Researcher: The target is a YbaB/EbfC family DNA-binding protein from Phytomonospora endophytica.

Target sequence: MGQVAGRLARLRITVTSPDGSVRVTLTSRDISLRLRPGYAESHTDRSLGAQIATALSSALTGYSRAAELIRADLADGRPVPQVTDLRADHPRRRLFDAAQDVVVQVYSAEDFVSLEWRGDTDFTVELRPGTVRRLSEEELTGEVNSAVRAAATERRRRINEVHRTALREAVDG

Starting nanobody, numbered sequentially along its chain: QVQLQESGGGLVQAGGSLRLSCAASGSIFDNDEMTWYRQAPGKQREWVATMFSSDFSLYASSVEGRFTLSRDNAKNTVYLQMNSLKPEDTAVYYCNLRANFRDYWGQGTQVTVSS

Co-folded model of the target and the binder:
């Protein structure tokens, strides 16, 4: 387990949205993104929001897949069960299922960006009408990153709460 | 629907290099995972490396630092550059494409590293 944690701590994932407009970097400690210069000429608020959501989802999915591969590599190819293969009453499965019900909704610092994060990798990102035209690249990038980091912070809080509830129930039962 | 063709395998002396290619018959999209596995006689199939995107690849600890993935989107081809080859790298190498929750496999290409 220490070797897994060490490789995961060094893991740095970079993903680009399908059209190249958005680049997300994800580490164990941080999620951030950058916008390609000139994005305003190719995007509405809605289309850019969609690119951001897709890039975030891809980054989280890639992190999960990378973690699976790291664990399998250190197990010398021995099968590592997927959590979804476990019985519904298995402790790890129950935690996974409860986490899928977590929904986080946040707004950026100046309210130009709304972000909803559902379950592990499902995102909706909405930009207030006029945002792409009104904000500079630096301003819009800052707004998006403030929303993303707020969401990550709140999600950690909610997941910790799920874990504390599960532990309390196990002790009381 | 997608067919994969590996090429570039062969016989090489230890310390040498080979470049494997995995060409797809259709478009490879940024979200498609391209993975190399290998299987030596009498052993289980072993993960070698995965390209998650042009900006992110992950390698098995046994090959990290020696093998490098790259991609040519115009040719729908992913490459595995294998340097500093060792006899223990001898295996049939298979490429896999994971697209839309489906796995596509190539037929494999033999790599033999002599001492």
């Amino acid at each position: 387990m220490g070797q897994v944690a060490g490789r995961l701590a060094r893991l740095r994932i970079t993903v680009t949205s399908p059209d190249g407009s958005v680049r997300v970097t994800l580490t164990s400690r941080d999620i951030s993104l950058r916008l390609r210069p000139g994005y305003a000429e190719s995007h509405t608020d809605r289309s850019l929001g969609a690119q951001i959501a897709t890039a975030l989802s891809s980054a989280l999915t890639g992190y999960s897949r990378a973690a699976e591969l790291i664990r399998a590599d250190l197990a010398d190819g021995r099968p590592v069960p997927q959590v979804t293969d476990l019985r519904a009453d298995h402790p790890r499965r129950r935690l996974f299922d409860a986490a899928q019900d977590v929904v986080v909704q946040v707004y950026s610092a100046e309210d130009f960006v709304s972000l909803e994060w559902r379950g592990d990798t499902d995102f909706t990102v909405e930009l207030r009408p006029g945002t792409v035209r009104r904000l500079s690249e630096e301003e819009l990038t800052g707004e998006v990153n403030s929303a993303v980091r707020a969401a990550a912070t709140e999600r950690r809080r909610r997941i910790n709460e799920v874990h504390r509830t599960a532990l309390r129930e196990a002790v009381d039962g | 629907q997608v067919q994969l063709q590996e090429s570039g395998g062969g016989l090489v002396q230890a310390g040498g290099s080979l470049r494997l290619s995995c060409a797809a018959s259709g478009s490879i999209f940024d979200n498609d995972e391209m993975t190399w596995y290998r299987q030596a006689p009498g052993k289980q199939r072993e993960w070698v490396a995965t390209m998650f995107s042009s900006d992110f690849s992950l390698y098995a600890s046994s090959v990290e630092g020696r093998f490098t993935l790259s991609r040519d989107n115009a040719k729908n081809t992913v490459y595995l550059q294998m340097n500093s080859l060792k006899p223990e790298d001898t295996a049939v190498y298979y490429c896999n494409l994971r697209a839309n929750f489906r796995d596509y496999w190539g037929q494999g290409t033999q790599v033999t590293v002599s001492s």

Modeller: Every structure and every change in binding here comes from a computer prediction of the interface, not from measurement.

Researcher: What does L58F/Y59H in the nanobody's CDR2 do in the first round?

Modeller: Predicted affinity decreases sharply. Binder L58 rests against A66 and L69 on a target helix, while the backbone of Y59 hydrogen-bonds to target R7. The variant has no reliable pose. Phenylalanine may be too bulky here, but either substitution could be responsible.

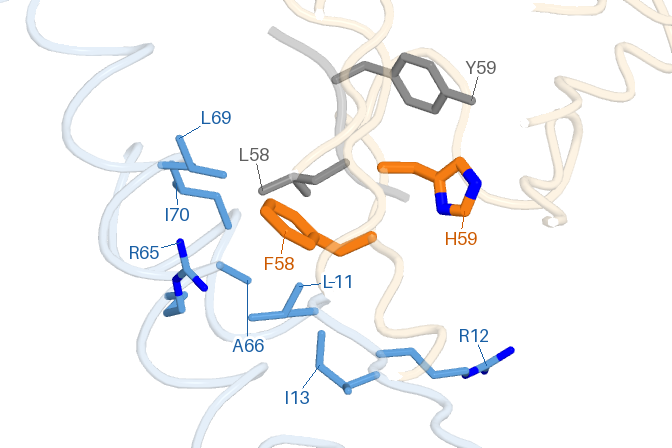
L58F/Y59H near target A66, L69 and I70, with old side chains gray, new ones orange and target residues blue. The close-ups each come from a single predicted structure, whose polar contacts are dashed; some don't hold up in repeat predictions, and the text doesn't count them.

Researcher: And L58Y alone, on the starting design?

Modeller: It causes a large decrease in predicted affinity, and the nanobody cannot be placed with confidence. This suggests that leucine fits the nonpolar patch at target A66 and L69 better than a rigid ring tipped with a hydroxyl.

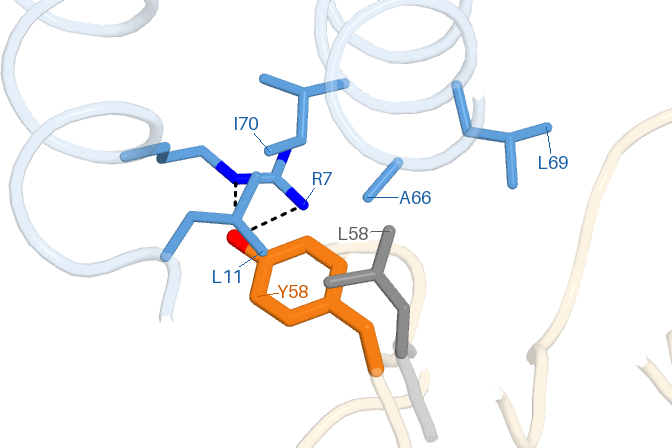
L58Y beside target A66, L69 and I70.

Researcher: What about E33R/F56L?

Modeller: Predicted affinity decreases. Binder E33 in CDR1 forms a salt bridge with target R65, and F56 in CDR2 lies against target L11, I13 and A66. Arginine could repel R65, and leucine could cover less nonpolar surface, but the new pose is too uncertain to confirm either idea.

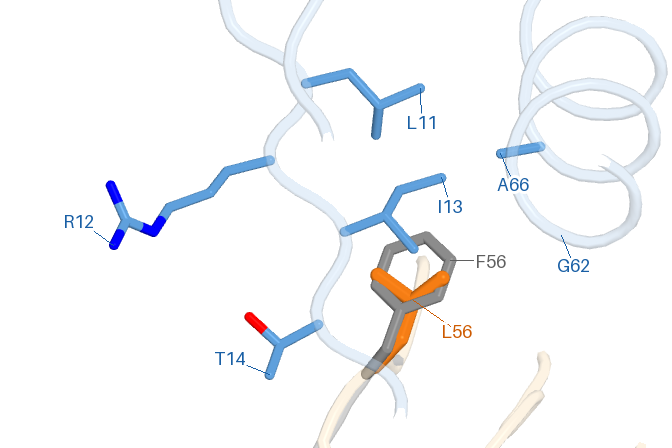
F56L laid onto the earlier pose, near target L11, I13 and A66.

Researcher: How does D30M/L58F fare?

Modeller: Predicted affinity falls steeply, with no dependable pose. Binder D30 in CDR1 has no consistent target contact to lose. Suspicion therefore falls on another ring replacing L58, although this pair does not isolate it.

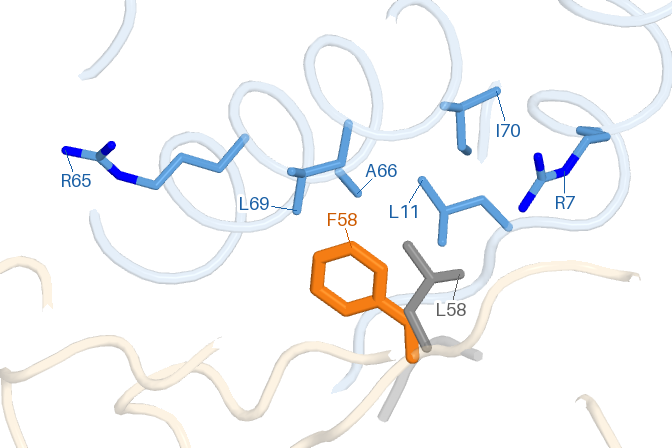
L58F with target A66, L69 and I70.

Researcher: What happens with F52Y/L58A?

Modeller: There is a large decrease in predicted affinity, so the starting design stays. Binder F52 in CDR2 sits against target R65, A66 and L69. Tyrosine adds a polar group there, while alanine removes most of the side chain at 58. Either might disturb packing on the helix, but the new contacts are unresolved.

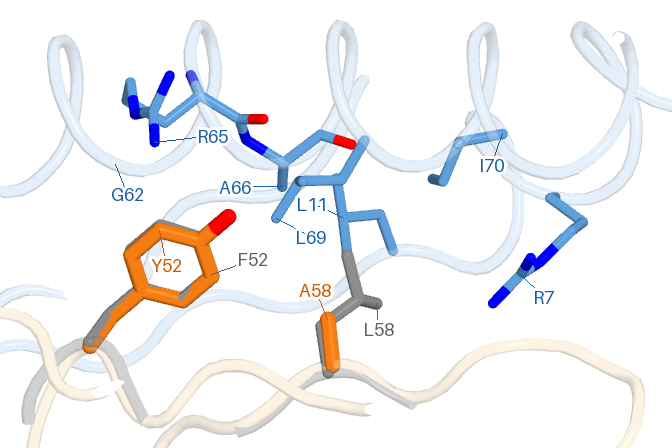
F52Y/L58A laid onto the earlier pose, beside target R65, A66 and L69.

Researcher: And E33H/R98F, in CDR1 and CDR3?

Modeller: Predicted affinity increases, making this the best design so far. Binder R98 held a positive charge close to target R65, whereas F98 lies against that arginine. H33 replaces the salt bridge to R65 with a hydrogen bond. Relieving repulsion and adding packing plausibly outweigh the lost ion pair, though neither substitution can be credited alone. Binder N31 and F52 also gain contacts with target S58 and G62, respectively, while F56 loses target A66.

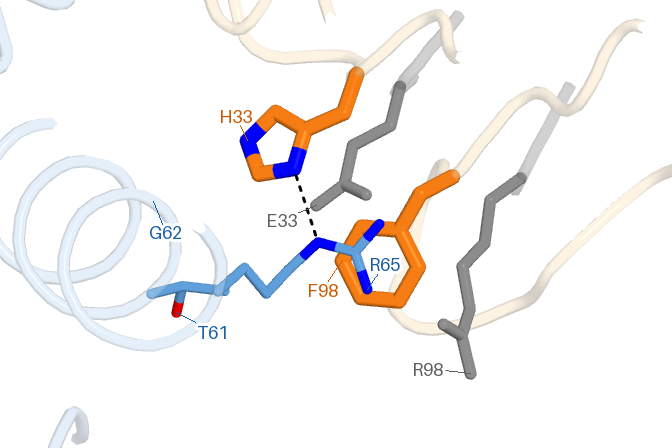
E33H/R98F around target T61, G62 and R65.

Researcher: With E33H/R98F carried forward, what does D30V/F52R do?

Modeller: Predicted affinity decreases greatly, and no convincing pose emerges. Binder D30 only grazes target T16, but F52 covers target G62, R65 and A66. Small glycine and alanine leave room for a ring to approach the helix. Arginine would instead bring positive charge beside R65, which may explain the loss.

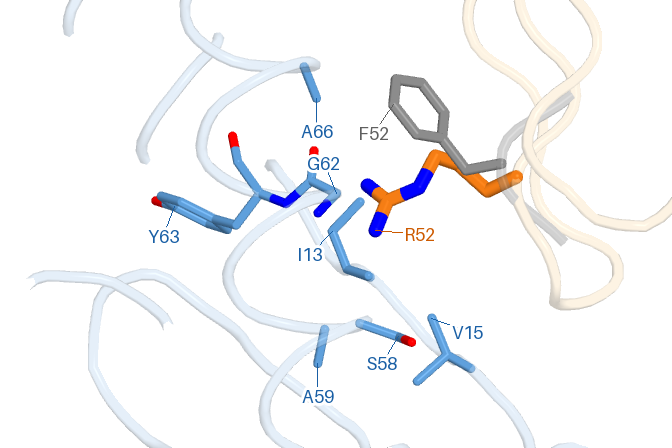
F52R laid onto the earlier pose, near target G62, Y63 and A66.

Researcher: What about L58Q?

Modeller: Predicted affinity drops sharply. In the best design so far, binder L58 nestles against target A66 and I70; with glutamine, the placement becomes unreliable. Glutamine is similar in size but polar, so this patch seems to need hydrophobic character as well as a suitable shape.

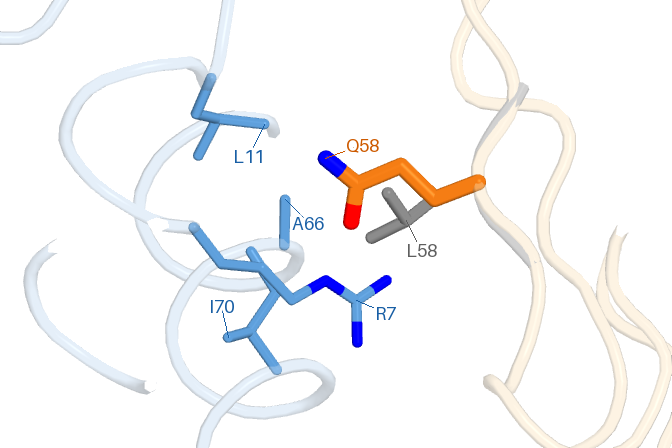
L58Q laid onto the earlier pose, beside target A66 and I70.

Researcher: How does the round with H33Y/D55K turn out?

Modeller: It brings a large decrease in predicted affinity. Binder H33 hydrogen-bonds to target R65, and D55 in CDR2 lightly brushes target T14, T16 and R23. Tyrosine may not preserve that bond's geometry, and lysine could repel R23. Without a trustworthy pose, both remain possibilities.

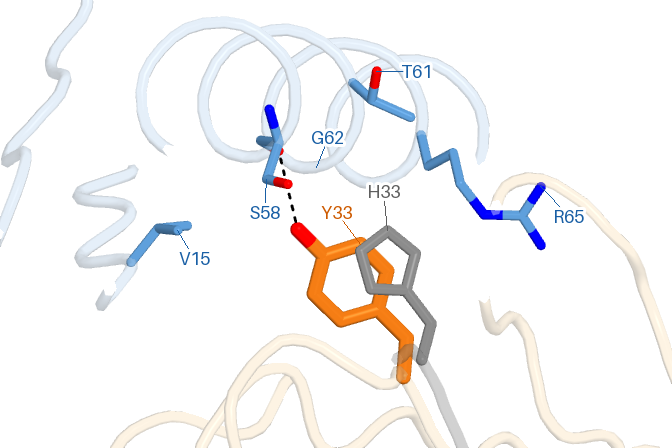
H33Y near target T61, G62 and R65.

Researcher: And F52V/F98I?

Modeller: Predicted affinity is far lower, and the binding arrangement is uncertain. Both binder rings touch target R65, with F52 also covering target G62 and A66. Smaller, branched side chains probably cannot supply the same broad surfaces.

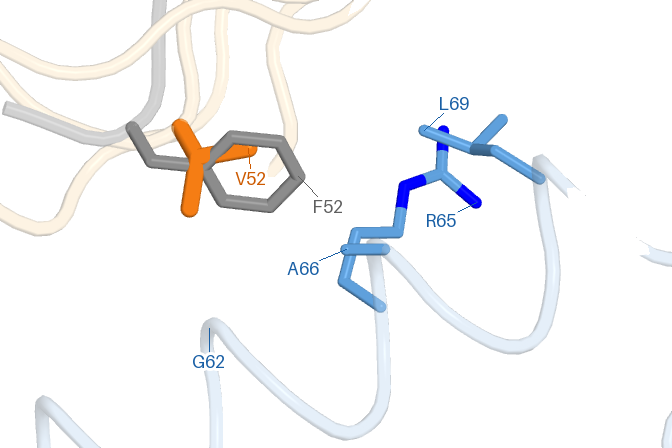
F52V beside target G62, R65 and A66.

Researcher: What if the pair is F52Y/F98V?

Modeller: Again predicted affinity decreases steeply. Binder position 52 keeps its ring but adds a hydroxyl near target G62 and A66, while 98 loses the ring against target R65. Either could be costly, and there is no reliable pose to inspect.

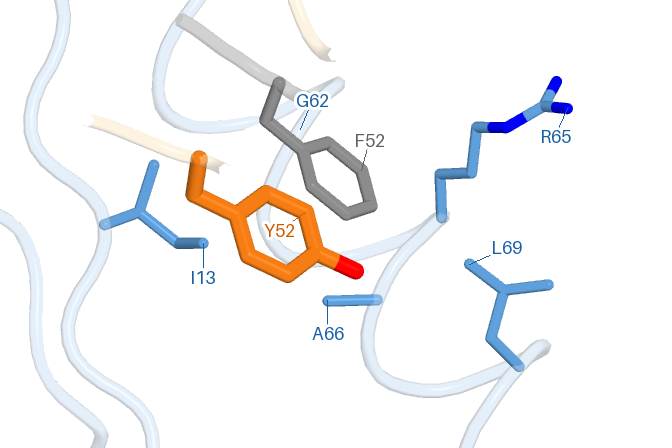
F52Y with target I13, G62, R65 and A66.

Researcher: What does F29S/F101Y do?

Modeller: It increases predicted affinity and becomes the best design so far. In CDR3, binder F101 only skims target T61, whereas Y101 settles against it, and F98 now reaches T61 too. Position 29 in CDR1 has no consistent target contact before or after. Closer packing on the helix may explain the gain, despite binder S53 losing its hydrogen bond to the target T14 backbone, but an indirect effect of F29S remains possible.

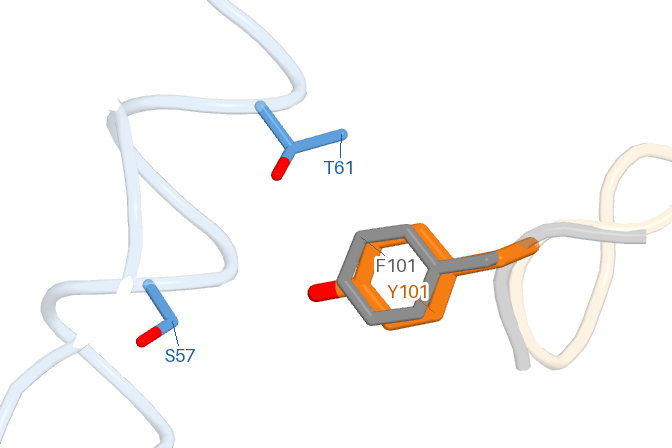
F101Y near target S57 and T61.

Researcher: Keeping those substitutions too, what about F98I alone?

Modeller: Predicted affinity decreases. Binder F98 spans target T61 and R65, while isoleucine retains only R65. A new contact between binder F56 and target R12 apparently does not compensate. The ring's reach across both helix residues seems useful, and F98 stays.

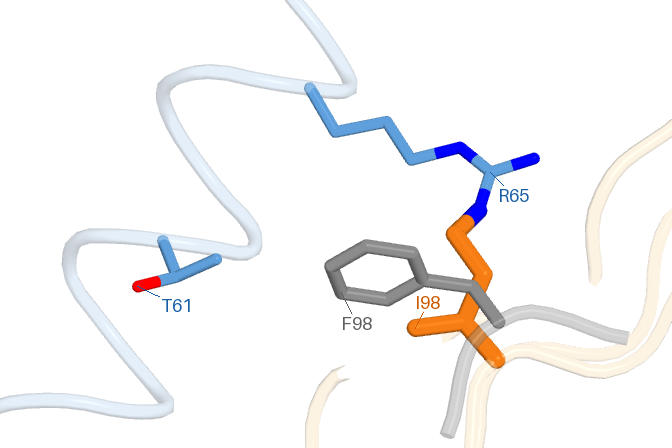
F98I beside target T61 and R65.

Researcher: And N31S/F52Y?

Modeller: Predicted affinity goes down, and the pose shifts. In CDR1, binder N31 hydrogen-bonds to the target T16 backbone; S31 bonds to T16 and touches target T14 and V15. The ring at 52 leaves target G62 and R65 for L11 and I13, keeping A66.

Binder H33 trades its bond to target R65 for one to the T14 backbone, and D55 loses a salt bridge with target R23. Binder F56 exchanges target I13 for R10, and Y101 gains target S57. The looser hold around R65 may outweigh the new contacts, though neither substitution is isolated.

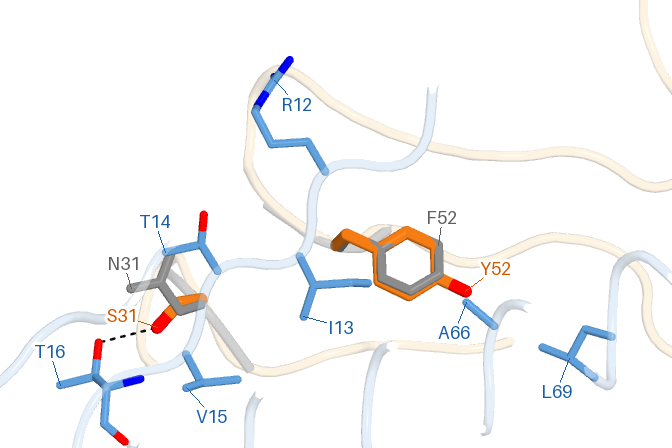
N31S/F52Y with the old binder laid onto the new pose, near target I13, T14, T16 and A66.

Researcher: What happens with S53N in CDR2?

Modeller: Predicted affinity increases, and the substitution is kept. Binder S53 hardly reaches target T14, while N53 hydrogen-bonds to its backbone. The longer amide side chain probably bridges the gap to this strand more readily. The gain comes even though binder D55 loses its salt bridge with target R23.

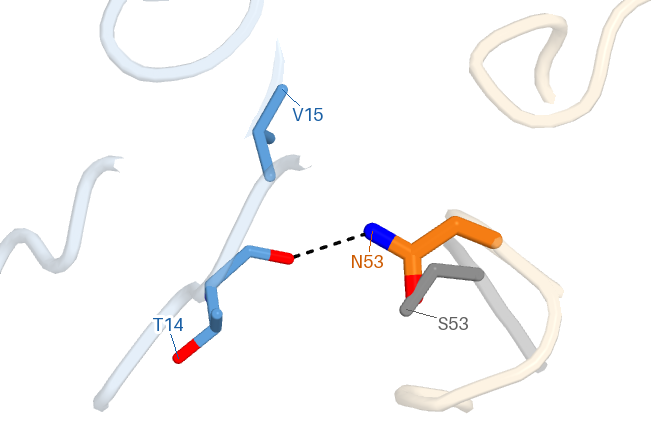
S53N beside target T14 and V15.

Researcher: Which design is best overall?

Modeller: The one carrying F29S/E33H/S53N/R98F/F101Y, which has a confidently modelled interface and far higher predicted affinity than the start.

Final sequence: QVQLQESGGGLVQAGGSLRLSCAASGSISDNDHMTWYRQAPGKQREWVATMFNSDFSLYASSVEGRFTLSRDNAKNTVYLQMNSLKPEDTAVYYCNLFANYRDYWGQGTQVTVSS

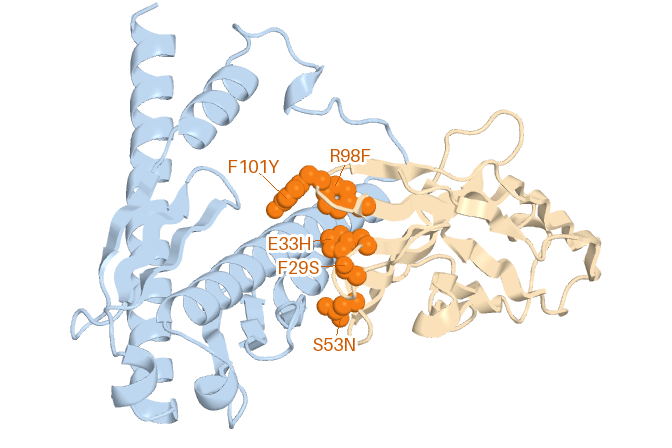
The whole final complex, with the target pale blue, the binder pale orange and side chains that differ from the start as orange spheres.

Researcher: What does this target want from a binder?

Modeller: The predictions favor close, largely nonpolar packing along the target helix: binder F98 across T61 and R65, F52 over G62, R65 and A66, and L58 against A66 and I70. Binder F56 extends that surface to target L11 and I13. H33, bonding to target R65, and Y101, near target T61, are also favored, though each arrives as part of a pair.

Along the target strand, they favor side chains that reach its backbone, with binder N31 bonding to T16 and N53 to T14. The backbone of binder Y59 bonds to target R7. In the framework, W47 meets target L69 and D73, S61 bonds to D73, and Q44 touches target P79, although no round varies these three.

The predictions argue against tyrosine or glutamine at binder position 58 and against isoleucine at 98. Less directly, paired substitutions warn against phenylalanine or alanine at 58, replacing F52, and placing positive charge near target R65.